# Nanobody variants against a bacterial phosphatidylethanolamine-binding protein

Target, bacterial phosphatidylethanolamine-binding protein: MFTINSPAVADGGELPEKYAEKNLVSPPLTWSNVPEGTKSLALAMTDPDLPEAFNFPRVFAHWLVYNISPDLQELPEGASPGRMPKGTEELNSDFVLFGSEAHKNHYAGPWPPDRSHRYVFTLYALKVEHLEIEGNADFVEFAKQVLPVTIDTTSLCVRYGPAGSPLPG

Starting nanobody, numbered sequentially along the chain: QVQLQESGGGLVQAGGSLRLSCAVSGIPADDYRSYWYRQAPGKQRELVAIIIDSDFTNYADSAKGRFTISRDNTKNTVYLQMDNLKPEDTAVYYCNANRGRRQYWGQGTQVTVSS

Folding the sequences together gives this model.
């Protein structure tokens, strides 16, 4: 079964603070049983839990990665920023939609404003060797390029947020 | 010790303006995210405005276009400028700082908007 894991956090577990907030350190990710015919991989980290009262995208992209070699079985801790495997490319996180230059073209860790949110890492097995995606593409454009060539996906869901904070309502 | 102290609340006529201040001590100005919440009597506390840095701000629909969140890093102070106030803006306003999975709250400042 095509499976993504992290040595730092179990599925449904709490992401260590090391990979969150101001810390620009991507978590280690490992995967196995990449489908036959896979010629590259793509990865997205998304937050579906943004507050509805604000003008956020319904799904907030924290990390968008493509052209990962099909021969790799991991992205090591801290691969983003600046240490991605050769040929691997990164797009802007959705922080750029709100003017943040500090989060261009690399991992942007969780820092939810209100409560614990889900953060979903989705690994896409692609039937093409290479994609050309515009550097200013958002998650919608990433998905438009990736999904038509996807053989299979696997996901790891983690949580992060303020400890013991009261929720609105 | 992290401390947040709100000030600048008071009684104001509808259509008026107030500027709330939140003086932060115990954490460096560039090391936390900050928020303004409010709570009206008998209602749930609601998030009103978000500031991550000077370039990332966002607002609840009820505040958008009337409220402006900002910060002065030299004073380690977060502000909420409230313009065109309405009676439904009457609430206790709370400053919040978020760092290291901890929420730090001020004591709140009362804003009362008379019709």
């Amino acid at each position: 079964m095509f499976t993504i894991n992290s040595p730092a956090v179990a599925d449904g577990g709490e992401l260590p603070e090391k990979y969150a907030e101001k810390n620009l350190v991507s978590p280690p990710l490992t995967w196995s049983n990449v489908p036959e015919g896979t010629k590259s991989l793509a990865l997205a980290m998304t937050d579906p839990d943004l507050p509805e009262a604000f003008n956020f995208p319904r799904v907030f992209a924290h990390w968008l990665v493509y052209n990962i070699s099909p021969d790799l079985q991991e992205l090591p801790e801290g691969a983003s920023p600046g240490r991605m495997p050769k040929g691997t490319e990164e797009l802007n996180s959705d922080f750029v939609l709100f003017g943040s230059e500090a989060h261009k073209n690399h991992y942007a860790g969780p820092w939810p404003p209100d409560r614990s949110h889900r953060y979903v890492f989705t690994l896409y097995a692609l039937k093409v060797e290479h994609l050309e995606i515009e550097g200013n593409a958002d998650f919608v454009e990433f998905a438009k390029q990736v999904l038509p060539v996807t053989i299979d996906t696997t996901s790891l869901c983690v949580r992060y947020g303020p400890a013991g904070s009261p929720l609105p309502g | 010790q992290v401390q947040l102290q709100e000030s600048g609340g008071g009684l104001v006529q509808a259509g008026g303006s107030l500027r709330l201040s939140c003086a932060v001590s115990g954490i460096p100005a560039d090391d936390y995210r900050s928020y303004w919440y409010r709570q009206a009597p008998g209602k749930q506390r609601e998030l009103v405005a978000i500031i991550i840095d000077s370039d990332f701000t966002n607002y609840a629909d009820s505040a958008k276009g009337r409220f402006t969140i900002s910060r002065d890093n030299t004073k380690n102070t977060v502000y909420l400028q409230m313009d065109n106030l309405k009676p439904e803006d009457t609430a206790v306003y709370y400053c919040n700082a978020n760092r290291g999975r901890r929420q730090y709250w001020g004591q709140g400042t009362q804003v009362t908007v008379s019709s």

All structures and binding outcomes here are computed predictions, not measurements.

## CDR1 and the target's Trp111 and Pro113

Step 1 takes the starting nanobody as the baseline and puts isoleucine in place of Arg33 (CDR1) and glycine in place of Asn98 (CDR3). Both old residues hydrogen-bond to the target's Trp111, and Arg33 also lies against it. Predicted binding under these swaps is severely impaired. The model finds no reliable placement, perhaps because neither new side chain can hydrogen-bond. The baseline stays, as it does until a step beats it.

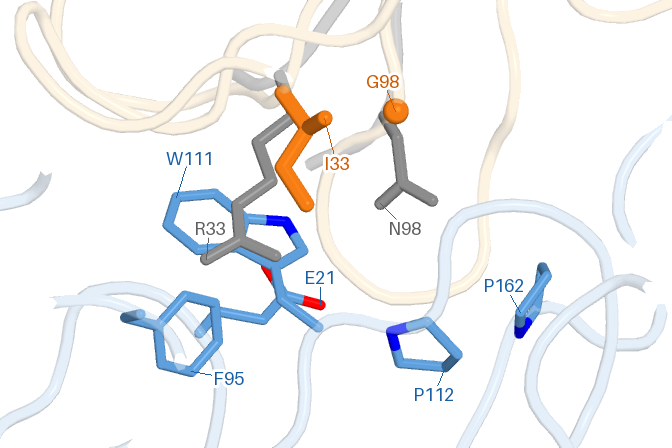
Isoleucine at 33 and glycine at 98, with old side chains gray, new ones orange, and target residues, including Trp111 and Pro112, blue. Only one of the repeated predictions is pictured each time, with dashes for its possible hydrogen bonds; the text goes by what most predictions agree on, which may be fewer bonds.

Step 2 tries phenylalanine in place of Tyr35, which rests on the target's Pro113, and proline in place of CDR2's Ile52, which grazes the target's Phe95. The pair is expected to weaken the complex. No dependable pose emerges; the missing hydroxyl or a proline-constrained backbone could be responsible.

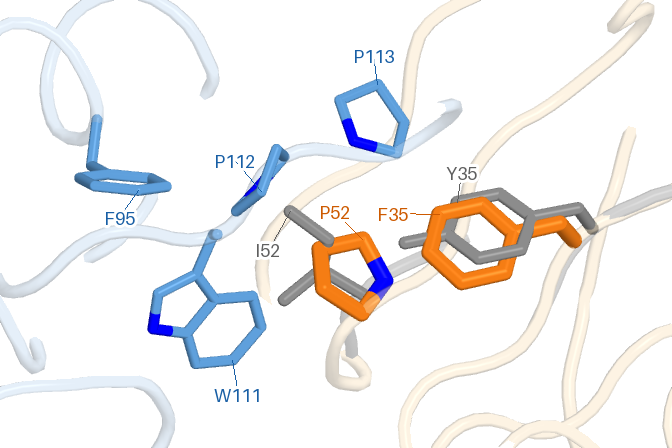
Phenylalanine at 35 and proline at 52, with target Phe95, Trp111 and Pro113.

Step 3 brings leucine in place of Ile52, glycine in place of Asn98 and tyrosine in place of Arg99. The old residues respectively graze Phe95, bond to Trp111 and brush Glu21 on the target. Given these swaps, the variant is expected to fall short of the baseline. Its placement is uncertain, so contacts cannot explain why.

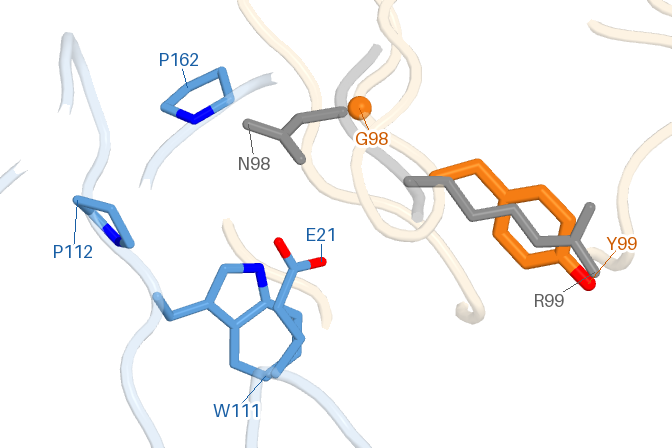
Glycine at 98 and tyrosine at 99, with target Glu21 and Trp111.

## CDR2 and the target's phenylalanines

Step 4 uses lysine in place of Arg33, the Trp111 partner, and leucine in place of CDR2's Asn58, which sits against the target's Phe54 and Phe56. Adding these should make predicted binding much weaker. The model cannot settle on a pose. Lysine keeps the charge but lacks arginine's flat guanidinium group, which may matter beside tryptophan, though leucine could equally be at fault.

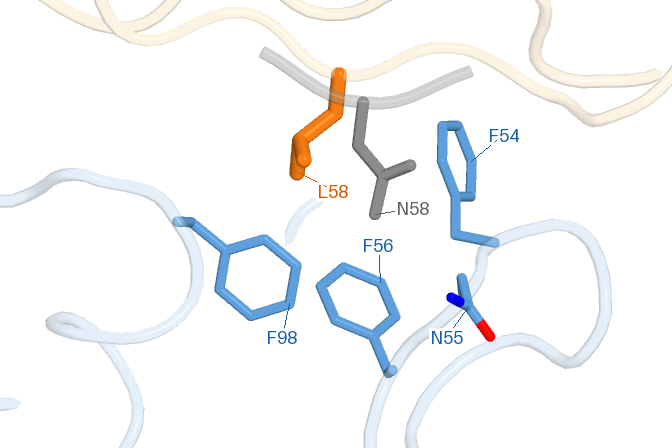
Leucine at 58, with target Phe54, Phe56 and Phe98.

Step 5 puts methionine in place of Arg33, arginine in place of Asn58 and leucine in place of CDR3's Arg101. Besides the Trp111 and phenylalanine contacts, this involves Arg101's salt bridge to the target's Glu14, its packing on Tyr160 and its hydrogen bonds to Glu21, Gly161 and Ala163. Predicted binding is impaired. No trustworthy pose results, plausibly because polar contacts are disturbed at separate sites.

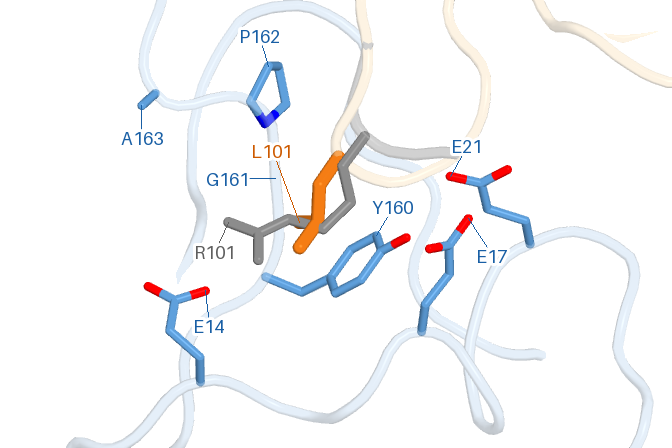
Leucine at 101, with target Glu14, Glu21, Tyr160 and Ala163.

Step 6 has glycine in place of Asp55, which skims the target's Phe98 and Gly99, and isoleucine in place of Asn58, on the target's Phe54 and Phe56. The swaps are expected to weaken the complex greatly. The pose is again unresolved. Leucine, arginine and isoleucine at 58 have all appeared in losing variants, hinting at limited room, although none was tested alone.

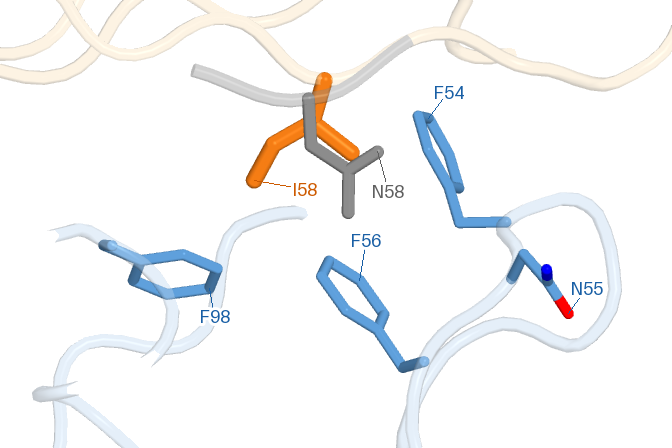
Isoleucine at 58, with target Phe54, Asn55 and Phe56.

Step 7 tries alanine in place of Asn58, at those same phenylalanines, and arginine in place of Gly100, whose backbone bonds to the target's Glu21. This variant is expected to surpass the baseline in binding. Ala58 retains the packing, while Arg100 keeps the backbone bond and adds a salt bridge to the target's Glu17. The binder's Asn98 also gains a backbone bond to Trp111. Charge pairing is a likely contributor, though the swaps are not separated. Both enter the baseline.

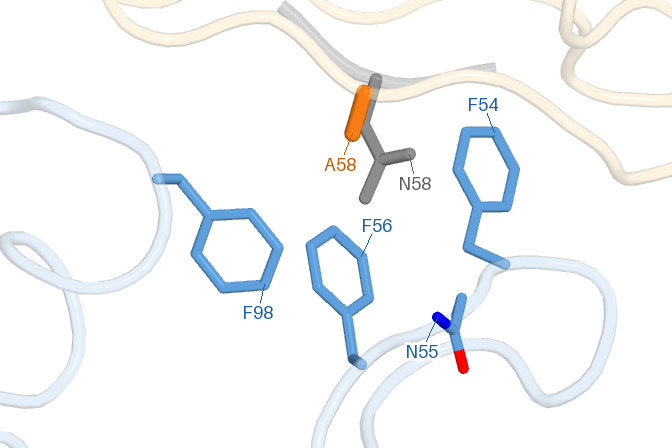
Alanine at 58, with target Phe54, Phe56 and Phe98.

## Around the target's Trp111 and Phe98

Step 8 puts isoleucine in place of Arg33, which bonds to Trp111's backbone, and threonine in place of Ser54, which has no lasting target contact. These should make predicted binding weaker. Ile33 still lies against Trp111 but loses the bond, and Thr54 finds no partner. The binder's Asp31 also loses a salt bridge to the target's Lys22, and its Ala60 leaves the target's Phe54. Hydrophobic contact alone seems insufficient at 33.

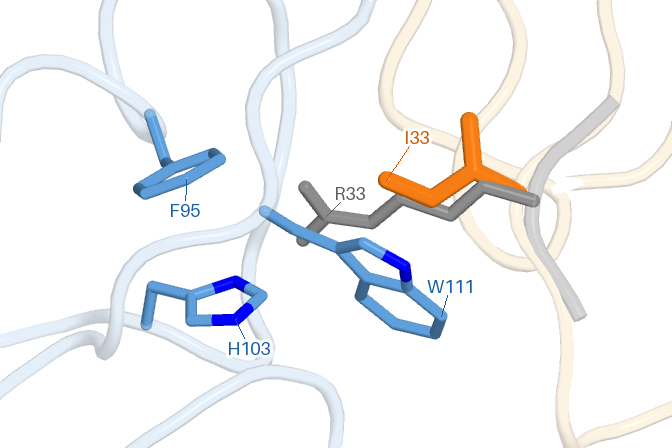
Isoleucine at 33, with target Phe95, His103 and Trp111.

Step 9 tests histidine in place of Arg33, on Trp111, and leucine in place of Asp55, which lightly contacts target residues Phe98 through Glu101. Binding under this pair is predicted to be impaired. His33 packs without the hydrogen bond, Leu55 makes only glancing contact, and the binder's Phe56 loses the target's Phe95. Arginine's combined reach and bonding capacity may be hard to replace.

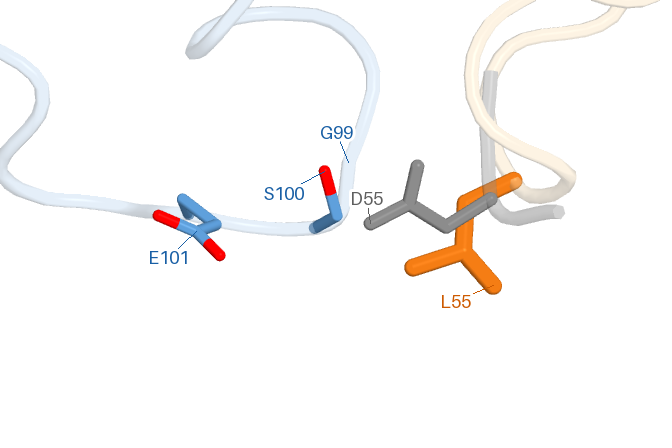
Leucine at 55, with target Gly99, Ser100 and Glu101.

Step 10 brings leucine in place of Ile52, glycine in place of the binder's Phe56 and glycine in place of Asn98. Ile52 grazes Phe95, the binder's Phe56 lies against the target's Phe56, Phe95 and Phe98, and Asn98 bonds to Trp111 and Pro112. The swaps are expected to strengthen the complex greatly, and all join the baseline.

The nanobody shifts. Both glycines make little contact, but Leu52 now packs against Phe95 and Phe98. The binder's Ile50, Asp53 and Ser54 gain contacts with the target's Phe98, Trp111 and Ser100 respectively, while Arg33 and Tyr37 lose bonds to the target's backbone. Removing bulk may let CDR2 settle differently. Leu52 and Gly98 also appeared in the losing step 3, so their value seems to depend on context.

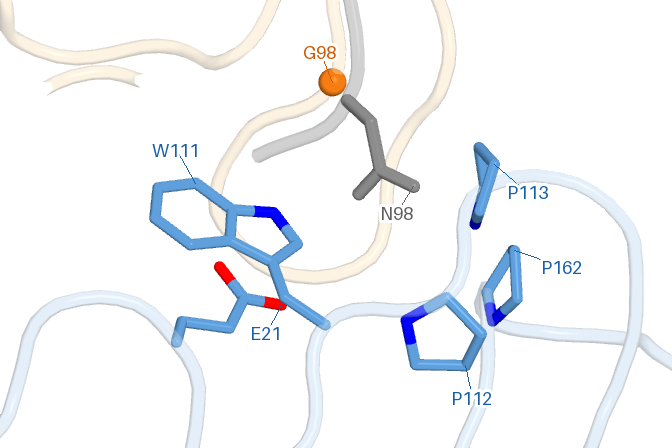
Glycine at 98, with target Trp111, Pro112 and Pro113.

## The CDR3 and CDR2 edges of the interface

Step 11 uses phenylalanine in place of Arg99, which brushes Glu21 and Trp111, and glutamate in place of Arg101, the salt-bridge partner of Glu14. The variant is expected to fall short of the baseline in binding. Phe99 stays peripheral. Glu101 keeps bonds to the target's Glu21 and Gly161 but loses the one to Ala163 and sets a negative charge near Glu14, where repulsion is a likely cost.

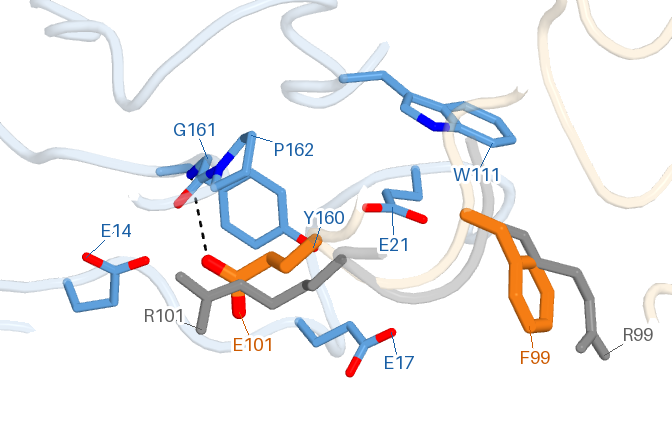
Glutamate at 101 and phenylalanine at 99, with target Glu14, Glu21 and Tyr160.

Step 12 puts glutamine in place of Ser54, which bonds to the target's Ser100, and arginine in place of Gln103, which rests on the target's Pro113 and Pro162. These should leave predicted binding about the same, and neither is kept. Gln54 trades its bond for packing on the target's Ala102 and His103. Arg103 adds a bond to Pro113's backbone, but the binder's Arg100 loses its salt bridge. Gains and losses may cancel.

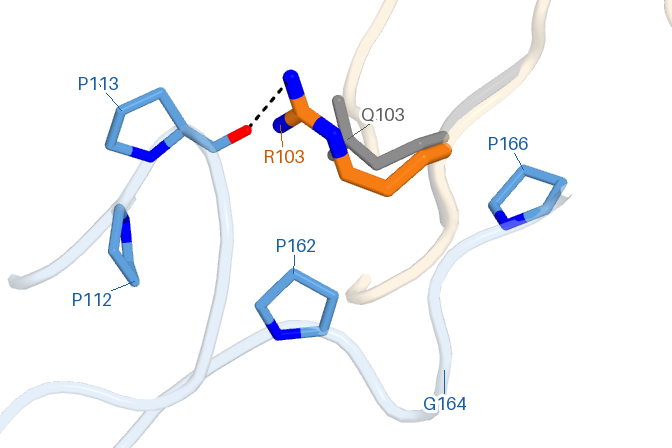
Arginine at 103, with target Pro112, Pro113 and Pro162.

Step 13 tries leucine in place of Tyr32, which skims Trp111, and proline in place of Thr57, which bonds backbone to backbone with the target's Phe98. Predicted binding is severely impaired. Leu32 has no stable contact, Pro57 loses the bond, and the binder's Ser54 releases Ser100. Proline lacks a backbone NH and restricts the chain, either of which could spoil the pairing.

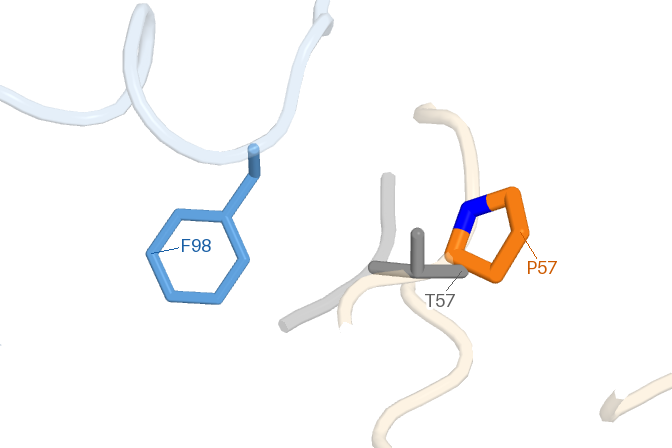
Proline at 57, with target Phe98.

Step 14 has threonine in place of Ser54, bonded to the target's Ser100, and glycine in place of Arg100, paired with Glu17. The swaps are expected to weaken the complex greatly. Thr54 keeps its bond and adds contact with the target's Ala102; Gly100 retains only the backbone bond to Glu21. The lost salt bridge is the more evident cause, consistent with step 7, although Thr54 has appeared only in losing variants.

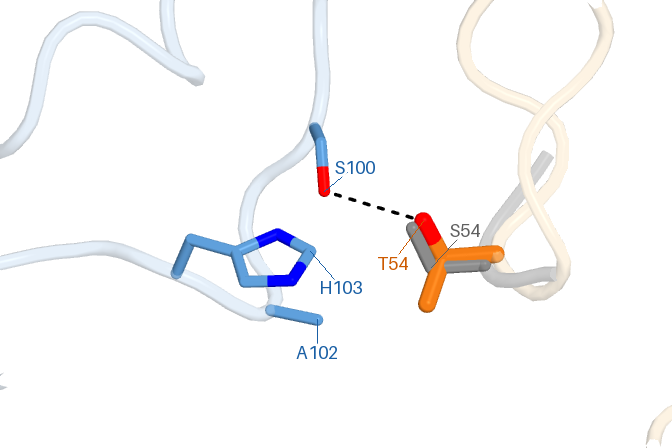
Threonine at 54, with target Ser100, Ala102 and His103.

Step 15 brings serine in place of Leu52, glutamine in place of Asp53 and asparagine in place of Arg101. On the target, these positions respectively cover Phe95 and Phe98, Trp111, and the patch around Glu14 and Tyr160. The variant is expected to fall far short of the baseline in binding. It has no credible pose, possibly because hydrophobic packing and charge pairing go together.

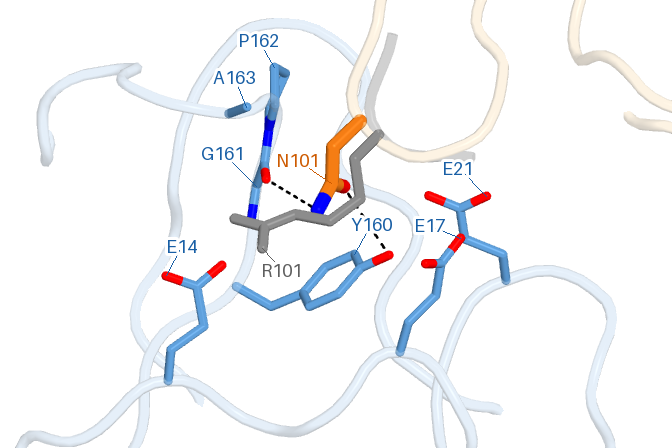
Asparagine at 101, with target Glu14, Glu21 and Tyr160.

Step 16 puts asparagine in place of Ala58, which contacts the target's Phe54, Phe56 and Phe98, and tyrosine in place of Arg99, which brushes Glu21 and Trp111. Adding these should make predicted binding tighter. Both positions keep their partners, so direct contacts do not explain the gain. Elsewhere, the binder's Arg33 and Leu52 reach the target's His103, and its Asp61 trades a backbone bond to Ala53 for a bond to Asn55, suggesting a small readjustment. Both swaps enter the baseline.

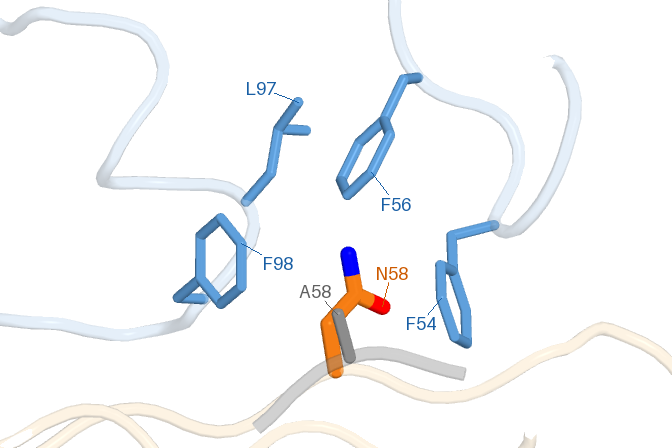
Asparagine at 58, with target Phe54, Phe56, Leu97 and Phe98.

Step 17 tests tyrosine in place of Asp31, isoleucine in place of Thr57 and tyrosine in place of Gln103. The old residues respectively pair with Lys22, bond to Phe98's backbone, and rest on Pro113 and Pro162. Predicted binding is impaired. Ile57 preserves the backbone bond, Tyr103 adds bonds to the target's Pro112 and Asp114, and Tyr31 merely packs against Lys22. Losing Asp31's salt bridge may hurt, but the binder's Asp53 takes over that pairing, so the cause is unclear.

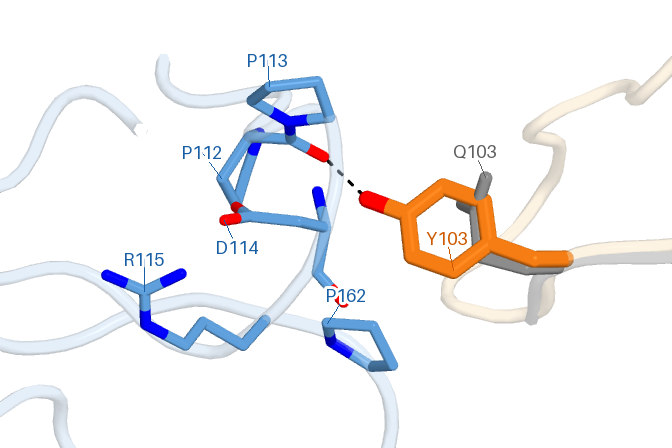
Tyrosine at 103, with target Pro112, Pro113, Asp114 and Pro162.

## The resulting interface

The best design comes from step 16. It differs from the start by Leu52, Gly56, Gly98, Tyr99 and Arg100, and is predicted to bind far better, with a confidently modelled interface.

Final sequence: QVQLQESGGGLVQAGGSLRLSCAVSGIPADDYRSYWYRQAPGKQRELVAIILDSDGTNYADSAKGRFTISRDNTKNTVYLQMDNLKPEDTAVYYCNAGYRRRQYWGQGTQVTVSS

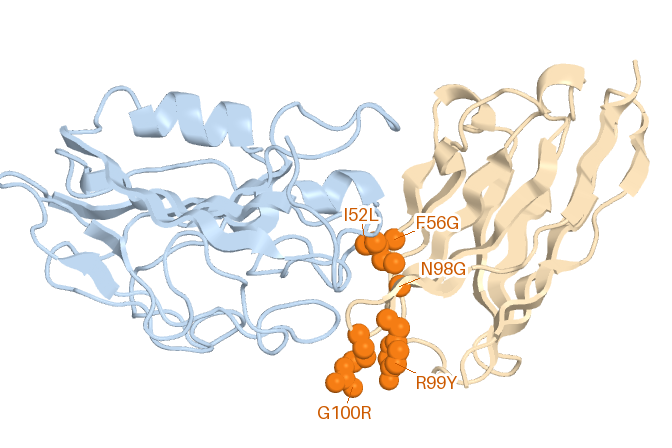
The whole final complex, with the target pale blue, the binder pale orange and side chains that differ from the start as orange spheres.

Because swaps always came in groups, single-position preferences are inferences. The predictions favor covering the target's Phe54, Phe56, Phe95 and Phe98 with aliphatic side chains, chiefly the binder's Leu47, Ile50 and Leu52. They favor a compact residue at 58, glycines at 56 and 98 in combination with Leu52, and a backbone at 57 free to bond with Phe98.

Around that core, they favor arginine at 33 against the target's Trp111 and His103, Tyr35 on Pro113, and aspartate at 31 facing Lys22. The binder's Asp53 and Asp55 supply hydrogen bonds along the target's Ser100 to His103 stretch. In CDR3, arginines at 100 and 101 suit the acidic patch of Glu14, Glu17 and Glu21, although in the final model only Arg100 forms a salt bridge, while Arg101 holds through backbone bonds and packing on Tyr160.

The predictions disfavor replacing these arginines, especially with an acid at 101, as well as prolines at 52 or 57 and larger side chains at 58. Extra contacts at 54 or 103 come with no predicted gain in the combinations tried.